The target was immunity protein 30 of a polymorphic toxin system from Micromonospora pisi.

Target sequence: MVITSFRHIVTRVGEALEAQFPGVNYEEIEPDLRSLVAVVTGHPRHTADFEEEFISLLQSDNPGKTEILQYSMHLLRWPSVRAATENLLLVSDDPRAARTFERILEAFEPDWEDRDLFADFRS

Starting minibinder sequence: MTLKEIIEKAIESNNAERREYLNLFEYRAIKEGGMTKKEAKAFILKFLEAYQKGKEAAYKVADEL

Predicted structure:
């Protein structure tokens, strides 16, 4: 039930971003990103399942994976997801994927350069 | 990969992959390619405008690299 809700939100964000060309309309997806984190923080007994879901998302082709992981990890800063992303970056021989993992890792920092793209994070 | 090759990959990709290739382009153009951030973003905008006209126009923009 709760993992199904998580996955529905992830799918909905990915569909919205696939329709957006050439860029990202953060205002369109941010309510869903907020809802996603609310599902996660509202069910702490399922944290291990959510960790697995975020790590699976890193390895997926979901169009929204970067924004989902950036938003969520800026708030949650889970060491397990950070470590998984670092490992994927370390072994990657695909420059496109490597750049995506770098951009996700940047969001773990409080002074992340692009945080102001998200309304929730603007000072 | 060269800057031109990155743009050529973006042409043949789906929308999500194209955004990722354009993010890679911007990073490398600034770090290695001698562009300012403003110049890199301007090139990306030029590319996207050409891409909307078709792949032939987009490849012509890639040839400028």
């Amino acid at each position: 039930m709760v993992i199904t809700s998580f996955r529905h939100i992830v799918t909905r964000v990915g569909e919205a971003l696939e329709a957006q060309f050439p860029g990202v309309n953060y205002e369109e997806i941010e309510p869903d990103l907020r809802s996603l984190v609310a599902v996660v923080t509202g069910h702490p007994r399922h944290t291990a399942d959510f960790e697995e879901e975020f790590i699976s998302l890193l390895q997926s082709d979901n169009p929204g994976k970067t924004e989902i992981l950036q938003y969520s990890m800026h708030l949650l800063r889970w060491p397990s997801v950070r470590a998984a992303t670092e490992n994927l970056l370390l072994v990657s021989d695909d420059p496109r994927a490597a750049r995506t993992f770098e951009r996700i890792l940047e969001a773990f920092e409080p002074d992340w350069e692009d945080r102001d793209l998200f309304a929730d994070f603007r000072s | 990969m060269t800057l031109k090759e990155i743009i050529e990959k973006a042409i043949e990709s789906n929308n999500a992959e194209r955004r990722e290739y354009l993010n890679l382009f911007e990073y490398r153009a600034i770090k290695e390619g001698g562009m300012t951030k403003k110049e890199a973003k301007a090139f990306i905008l030029k590319f996207l405008e050409a891409y909307q006209k078709g792949k032939e126009a987009a490849y012509k923009v890639a040839d400028e690299l």

All structures and effects on binding were computed, not measured.

## Mutant 1: N15D/E20K

Carrying N15D/E20K, the binder was predicted to bind far worse than the starting design, and no reliable complex emerged. Both swaps lay in binder helix 2. Asn15 had hydrogen-bonded to the backbone of target Glu18 and touched target Phe21, while Glu20 had formed a salt bridge with target Arg96. Aspartate lacks the amide hydrogen-bond donor, and lysine would face a like charge, so either could have been responsible. The starting sequence remained the working design.

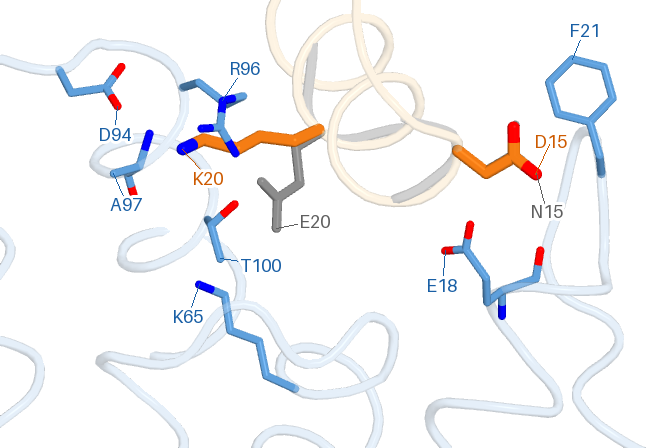
N15D/E20K laid onto the earlier design's pose near target Glu18, Phe21 and Arg96, with old side chains gray, new ones orange and target residues blue. The close-ups each come from a single predicted structure, whose polar contacts are dashed; the text follows the consensus of the predictions, so the two can differ.

## Mutant 2: R18Q

Upon R18Q, the complex was predicted to form far less readily, with no dependable binding mode. Binder Arg18, in helix 2, had rested against target Phe21. Glutamine is shorter and uncharged, but that contact alone did not clearly account for so large an effect. The swap was dropped.

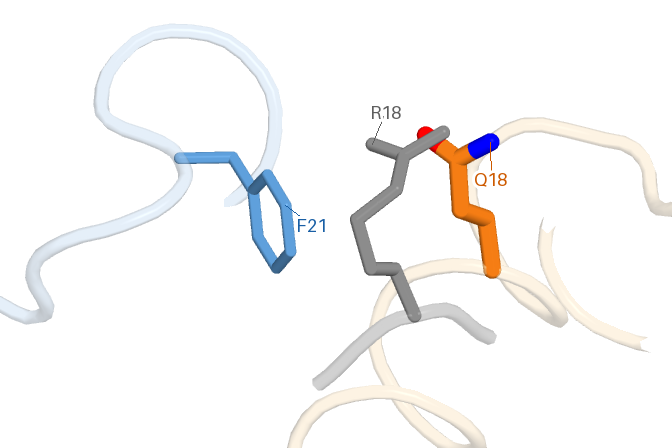
R18Q with target Phe21.

## Mutant 3: Y27H

The Y27H binder was expected to bind the target more readily. The smaller histidine ring kept the contact that tyrosine had made from helix 2 with target Arg99. Elsewhere, binder Arg19 gained a hydrogen bond to the backbone of target Gln20, and binder Arg18 left target Phe21. The benefit may therefore have come from a subtle reseating of the helix. Y27H entered the working design.

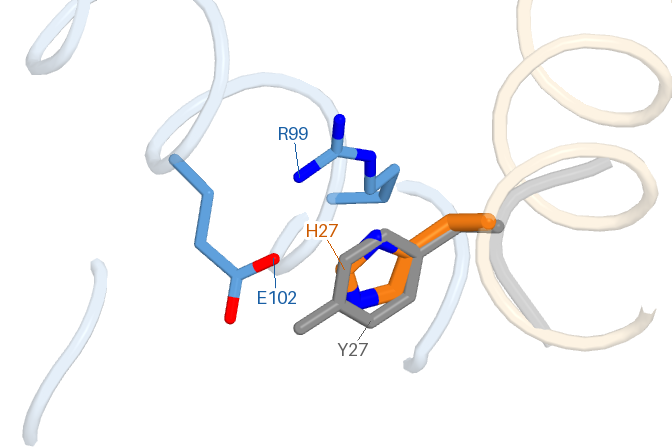
Y27H with target Arg99 and Glu102.

## Mutant 4: R19G/E20K

With R19G/E20K, the modelled binder engaged the target far less avidly than the working design and could not be placed reliably. Binder Arg19 had reached from helix 2 to hydrogen-bond with the backbone of target Leu17 and Gln20 and to touch target Gly23. Glycine cannot supply these side-chain interactions and tends to destabilize helices, while Lys20 again reversed the charge facing target Arg96. Neither swap was kept.

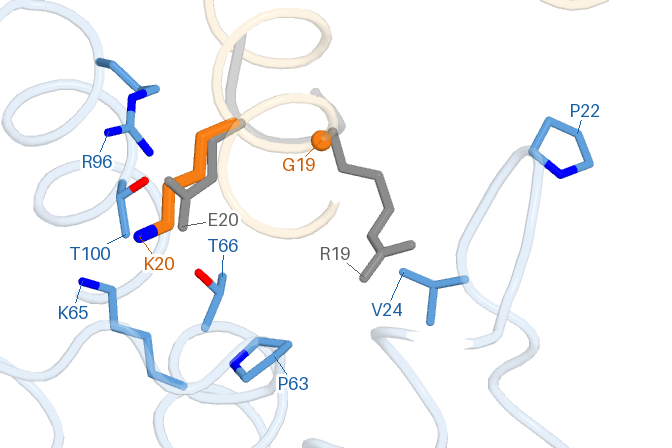
R19G/E20K laid onto the earlier design's pose, with target residues including Val24, Lys65 and Arg96.

## Mutant 5: E17D/Q52D

Carrying E17D/Q52D, the binder was predicted to bind worse than the working design. In helix 2, Asp17 kept the glutamate's contact with target Arg96 and added a salt bridge. In helix 3, Gln52 had lain against target Phe21, whereas Asp52 made no lasting contact. Although binder Asn15 and Arg18 both regained contact with that ring, a short, charged side chain at position 52 was plausibly a poor neighbor for it. The pair was discarded.

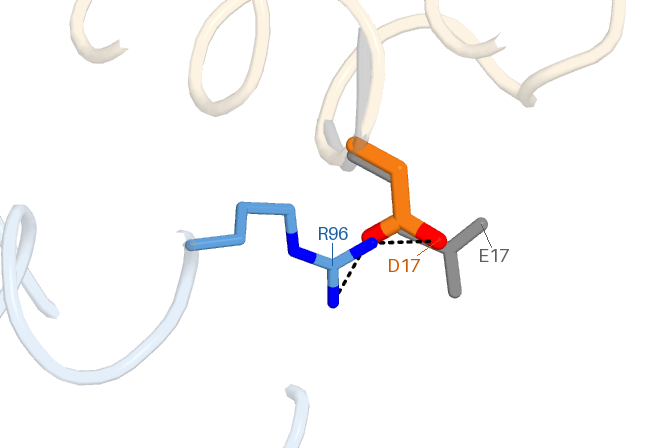
E17D with target Arg96.

## Mutant 6: E17D/L48M

Upon E17D/L48M, the computed complex formed far less readily. Binder Asp17 again made a salt bridge with target Arg96. Leu48 in binder helix 3 had covered target Phe21 and Pro22, but the unbranched, flexible methionine touched only the proline. Losing the aromatic contact was a plausible cause, although a cost from the shorter Asp17 could not be excluded. The working design was unchanged.

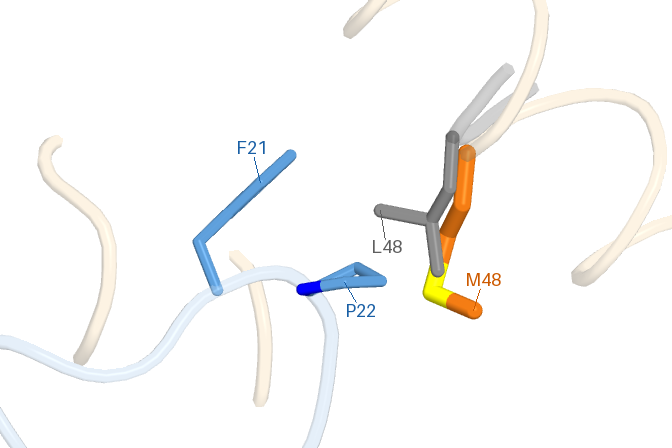
L48M with target Phe21 and Pro22.

## Mutant 7: E17Q

The E17Q binder was predicted to bind the target about as before. Glutamine lay against target Arg96 as glutamate had, suggesting that a negative charge was dispensable at binder position 17. Binder Arg18 regained target Phe21, while binder Arg19 lost touch with target Gly23. The swap was not carried forward.

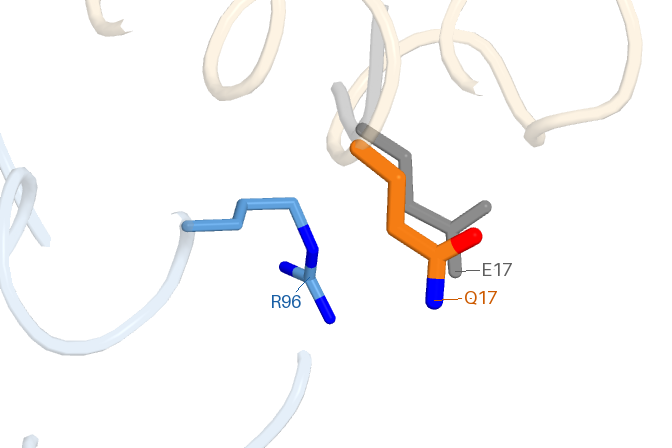
E17Q with target Arg96.

## Mutant 8: N15E/R19K

With N15E/R19K, the binder was expected to bind far less avidly, and its position on the target was unresolved. Binder Asn15 and Arg19 had hydrogen-bonded to the target backbone at Leu17, Glu18 and Gln20. Glutamate cannot donate such bonds, and lysine keeps the charge of arginine without its broad, forked donor group. The swaps could not be judged separately, and both were dropped.

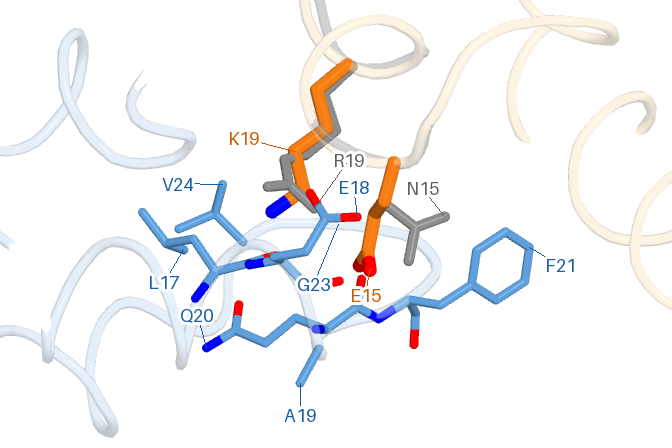
N15E/R19K laid onto the earlier design's pose, with target residues including Leu17, Glu18, Gln20 and Phe21.

## Mutant 9: E20R

Carrying E20R, the binder was predicted to bind far worse than the working design, with no credible docked arrangement. The swap replaced the salt-bridge partner of target Arg96 with another arginine. Lost attraction and added repulsion were both likely contributors, and this single swap showed that binder position 20 was sensitive on its own. Glu20 was retained.

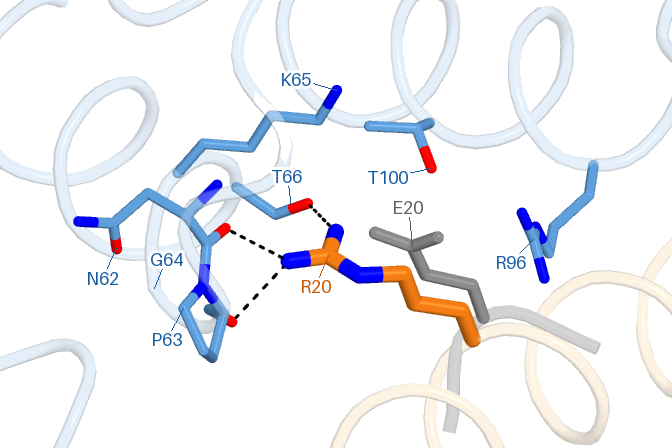
E20R with target residues including Lys65, Arg96 and Thr100.

## Mutant 10: Y21F/Y51R

Upon Y21F/Y51R, the complex was predicted to form less readily. In binder helix 2, phenylalanine preserved the contact of Tyr21 with target Arg96. In helix 3, Tyr51 had met target Phe21, but arginine found no steady partner. Binder Asn15 and Arg19 also lost their hydrogen bonds to target Glu18 and Gln20, respectively, and Arg19 left target Gly23. Removing the ring at position 51 may have loosened this region, though Y21F could have contributed. Neither swap was adopted.

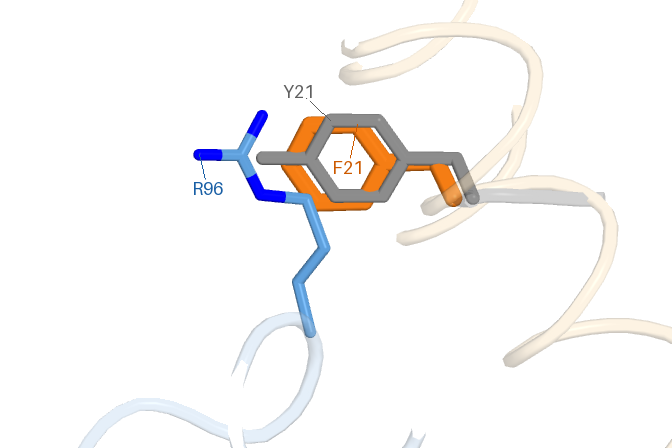
Y21F with target Arg96.

## Mutant 11: N15G

The N15G binder was expected to bind the target far less readily. Glycine only grazed target Glu18, to whose backbone the asparagine had hydrogen-bonded. Binder Arg19 also lost target Gln20 and Gly23, and binder Tyr51 lost target Phe21. New salt bridges, from binder Glu17 to target Arg96 and binder Lys37 to target Asp114, did not compensate. Asn15 appeared to support the surrounding contacts and was retained.

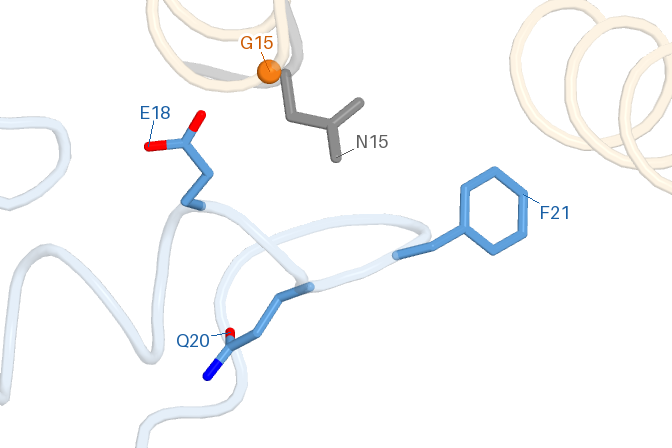
N15G with target Glu18, Gln20 and Phe21.

## Mutant 12: E20I

With E20I, the modelled binder bound far less avidly and had no well-defined placement. Isoleucine removed the salt bridge from binder Glu20 to target Arg96 without introducing a positive charge. Repulsion was therefore not needed for a large loss, which suggested that the acidic group itself mattered, although the branched side chain may also have fitted poorly. The swap was dropped.

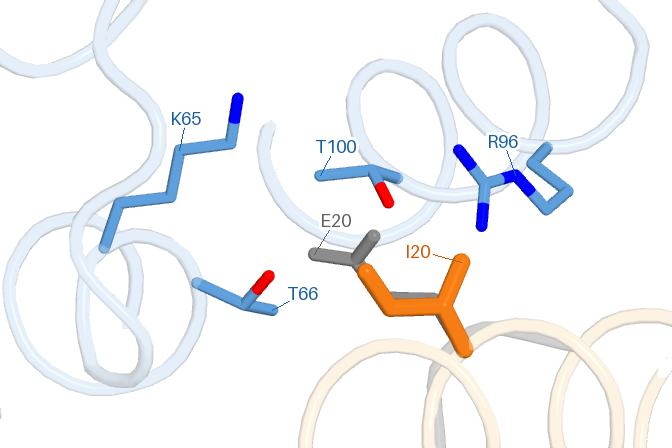
E20I with target Lys65, Thr66, Arg96 and Thr100.

## Mutant 13: E17L/R19N

Carrying E17L/R19N, the binder was predicted to bind far worse than the working design, and no trustworthy complex was obtained. Leucine replaced the binder glutamate beside target Arg96 with a nonpolar group. Asparagine was probably too short to reach the backbone of target Leu17 and Gln20 as binder Arg19 had. The tolerance of E17Q pointed toward position 19, but leucine was not tested alone. Both swaps were discarded.

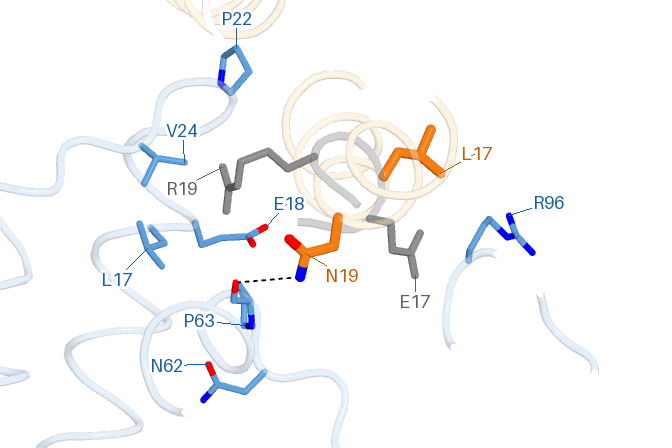
E17L/R19N with target residues including Leu17, Val24 and Arg96.

## Mutant 14: R28Y/L48Y

Upon R28Y/L48Y, the computed complex formed far less readily. Position 28 in binder helix 2 only brushed target Pro95, before and after the swap. Binder Tyr48 kept the leucine's contacts with target Phe21 and Pro22 and added a hydrogen bond to the proline backbone, while binder Arg19 gained one to the backbone of target Pro63. These contacts did not explain the decline, and the pair was not kept.

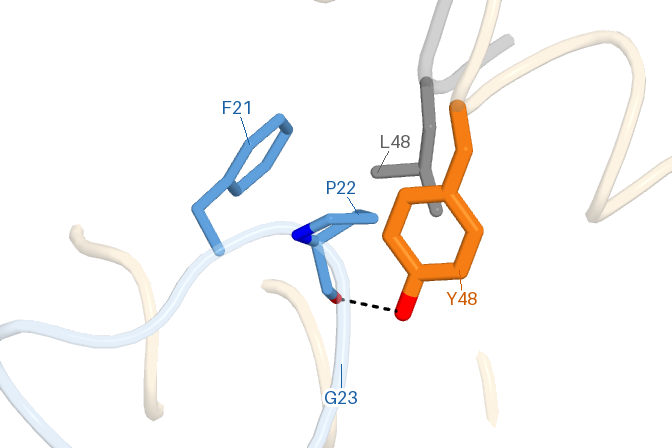
L48Y with target Phe21, Pro22 and Gly23.

## Mutant 15: N14T/Q52I

The N14T/Q52I binder was predicted to bind the target more readily. Thr14, in the loop before binder helix 2, skimmed target Glu18 as asparagine had. Ile52 kept the glutamine's contact with target Phe21 but offered the ring a wholly nonpolar surface. Binder Asn15 gained a hydrogen bond from its own backbone to target Glu18 and settled against both that residue and Phe21. Better hydrophobic contact or a repositioned start of helix 2 could have been responsible. Both swaps joined Y27H in the working design.

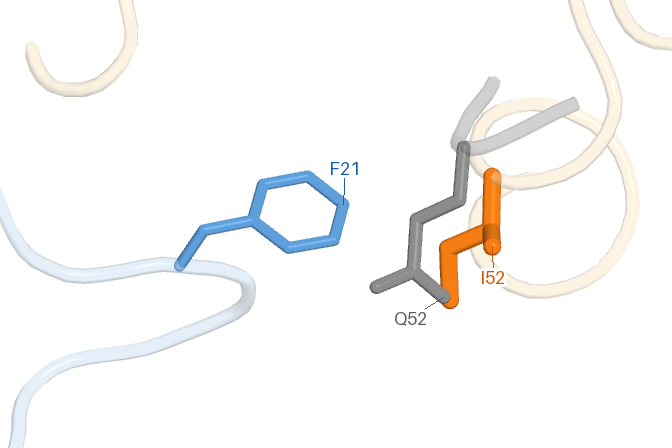
Q52I with target Phe21.

## Mutant 16: N15R/R19L

With N15R/R19L, the binder was expected to bind far less avidly. Binder Arg15 hydrogen-bonded to the backbone of target Leu17, Gln20 and Gly23, partly taking over from Arg19, but lacked the asparagine's hydrogen bonds to target Glu18 and contact with target Phe21. Binder Leu19 kept only the contact with target Gly23. The binder shifted, and its Met1, Ala16 and Tyr51 lost their interactions with target Pro95, Glu18 and Phe21, respectively. Moving the arginine apparently did not reproduce the original geometry, and the pair was dropped.

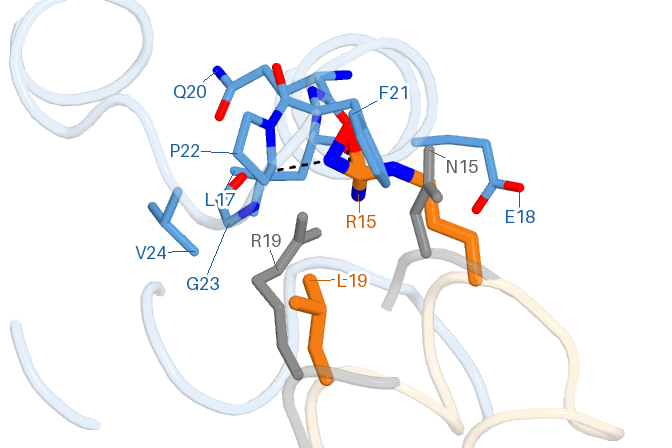
N15R/R19L with target residues including Leu17, Glu18, Gln20 and Gly23.

## Final design

The best design overall carried N14T/Y27H/Q52I. It was predicted to bind far better than the starting design, and its interface was modelled with confidence.

Final sequence: MTLKEIIEKAIESTNAERREYLNLFEHRAIKEGGMTKKEAKAFILKFLEAYIKGKEAAYKVADEL

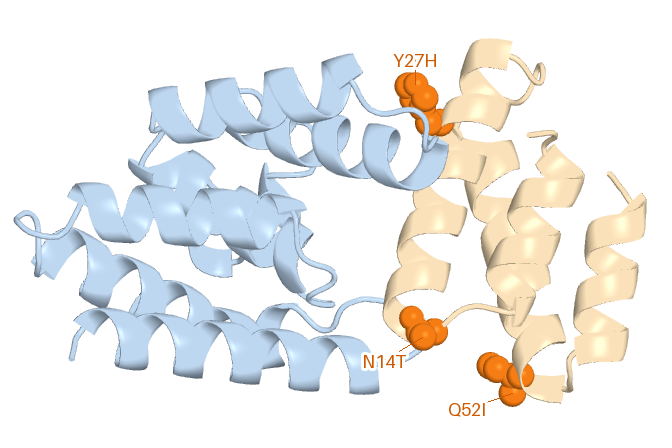
The final complex, with the target pale blue, the binder pale orange and the N14T/Y27H/Q52I side chains as orange spheres.

## What the predictions favored

The predictions favored hydrogen-bond donors facing the target backbone from Leu17 to Gln20, supplied by a compact Asn15 and a long Arg19 on the binder. Every mutant altering either was predicted to bind far worse, although position 19 was never changed alone. Binder Arg18 was also best retained, despite making no steady target contact in the final design.

Target Arg96 called for glutamate at binder position 20, where positive and hydrophobic replacements were strongly disfavored. Binder position 17 accepted either glutamate or glutamine. Nearby, histidine was preferred to tyrosine at binder position 27, against target Arg99.

Target Phe21 and Pro22 were best covered by nonpolar and aromatic side chains from binder helix 3: Leu48, Tyr51 and Ile52, the last introduced together with Thr14. Mutants with charged residues at 51 or 52, or with methionine or tyrosine at 48, fared worse in prediction, though each carried a second swap. Extra salt bridges or hydrogen bonds did not by themselves signal a better design, and the predictions favored keeping the backbone hydrogen bonds, the Glu20 salt bridge and the hydrophobic cover intact together.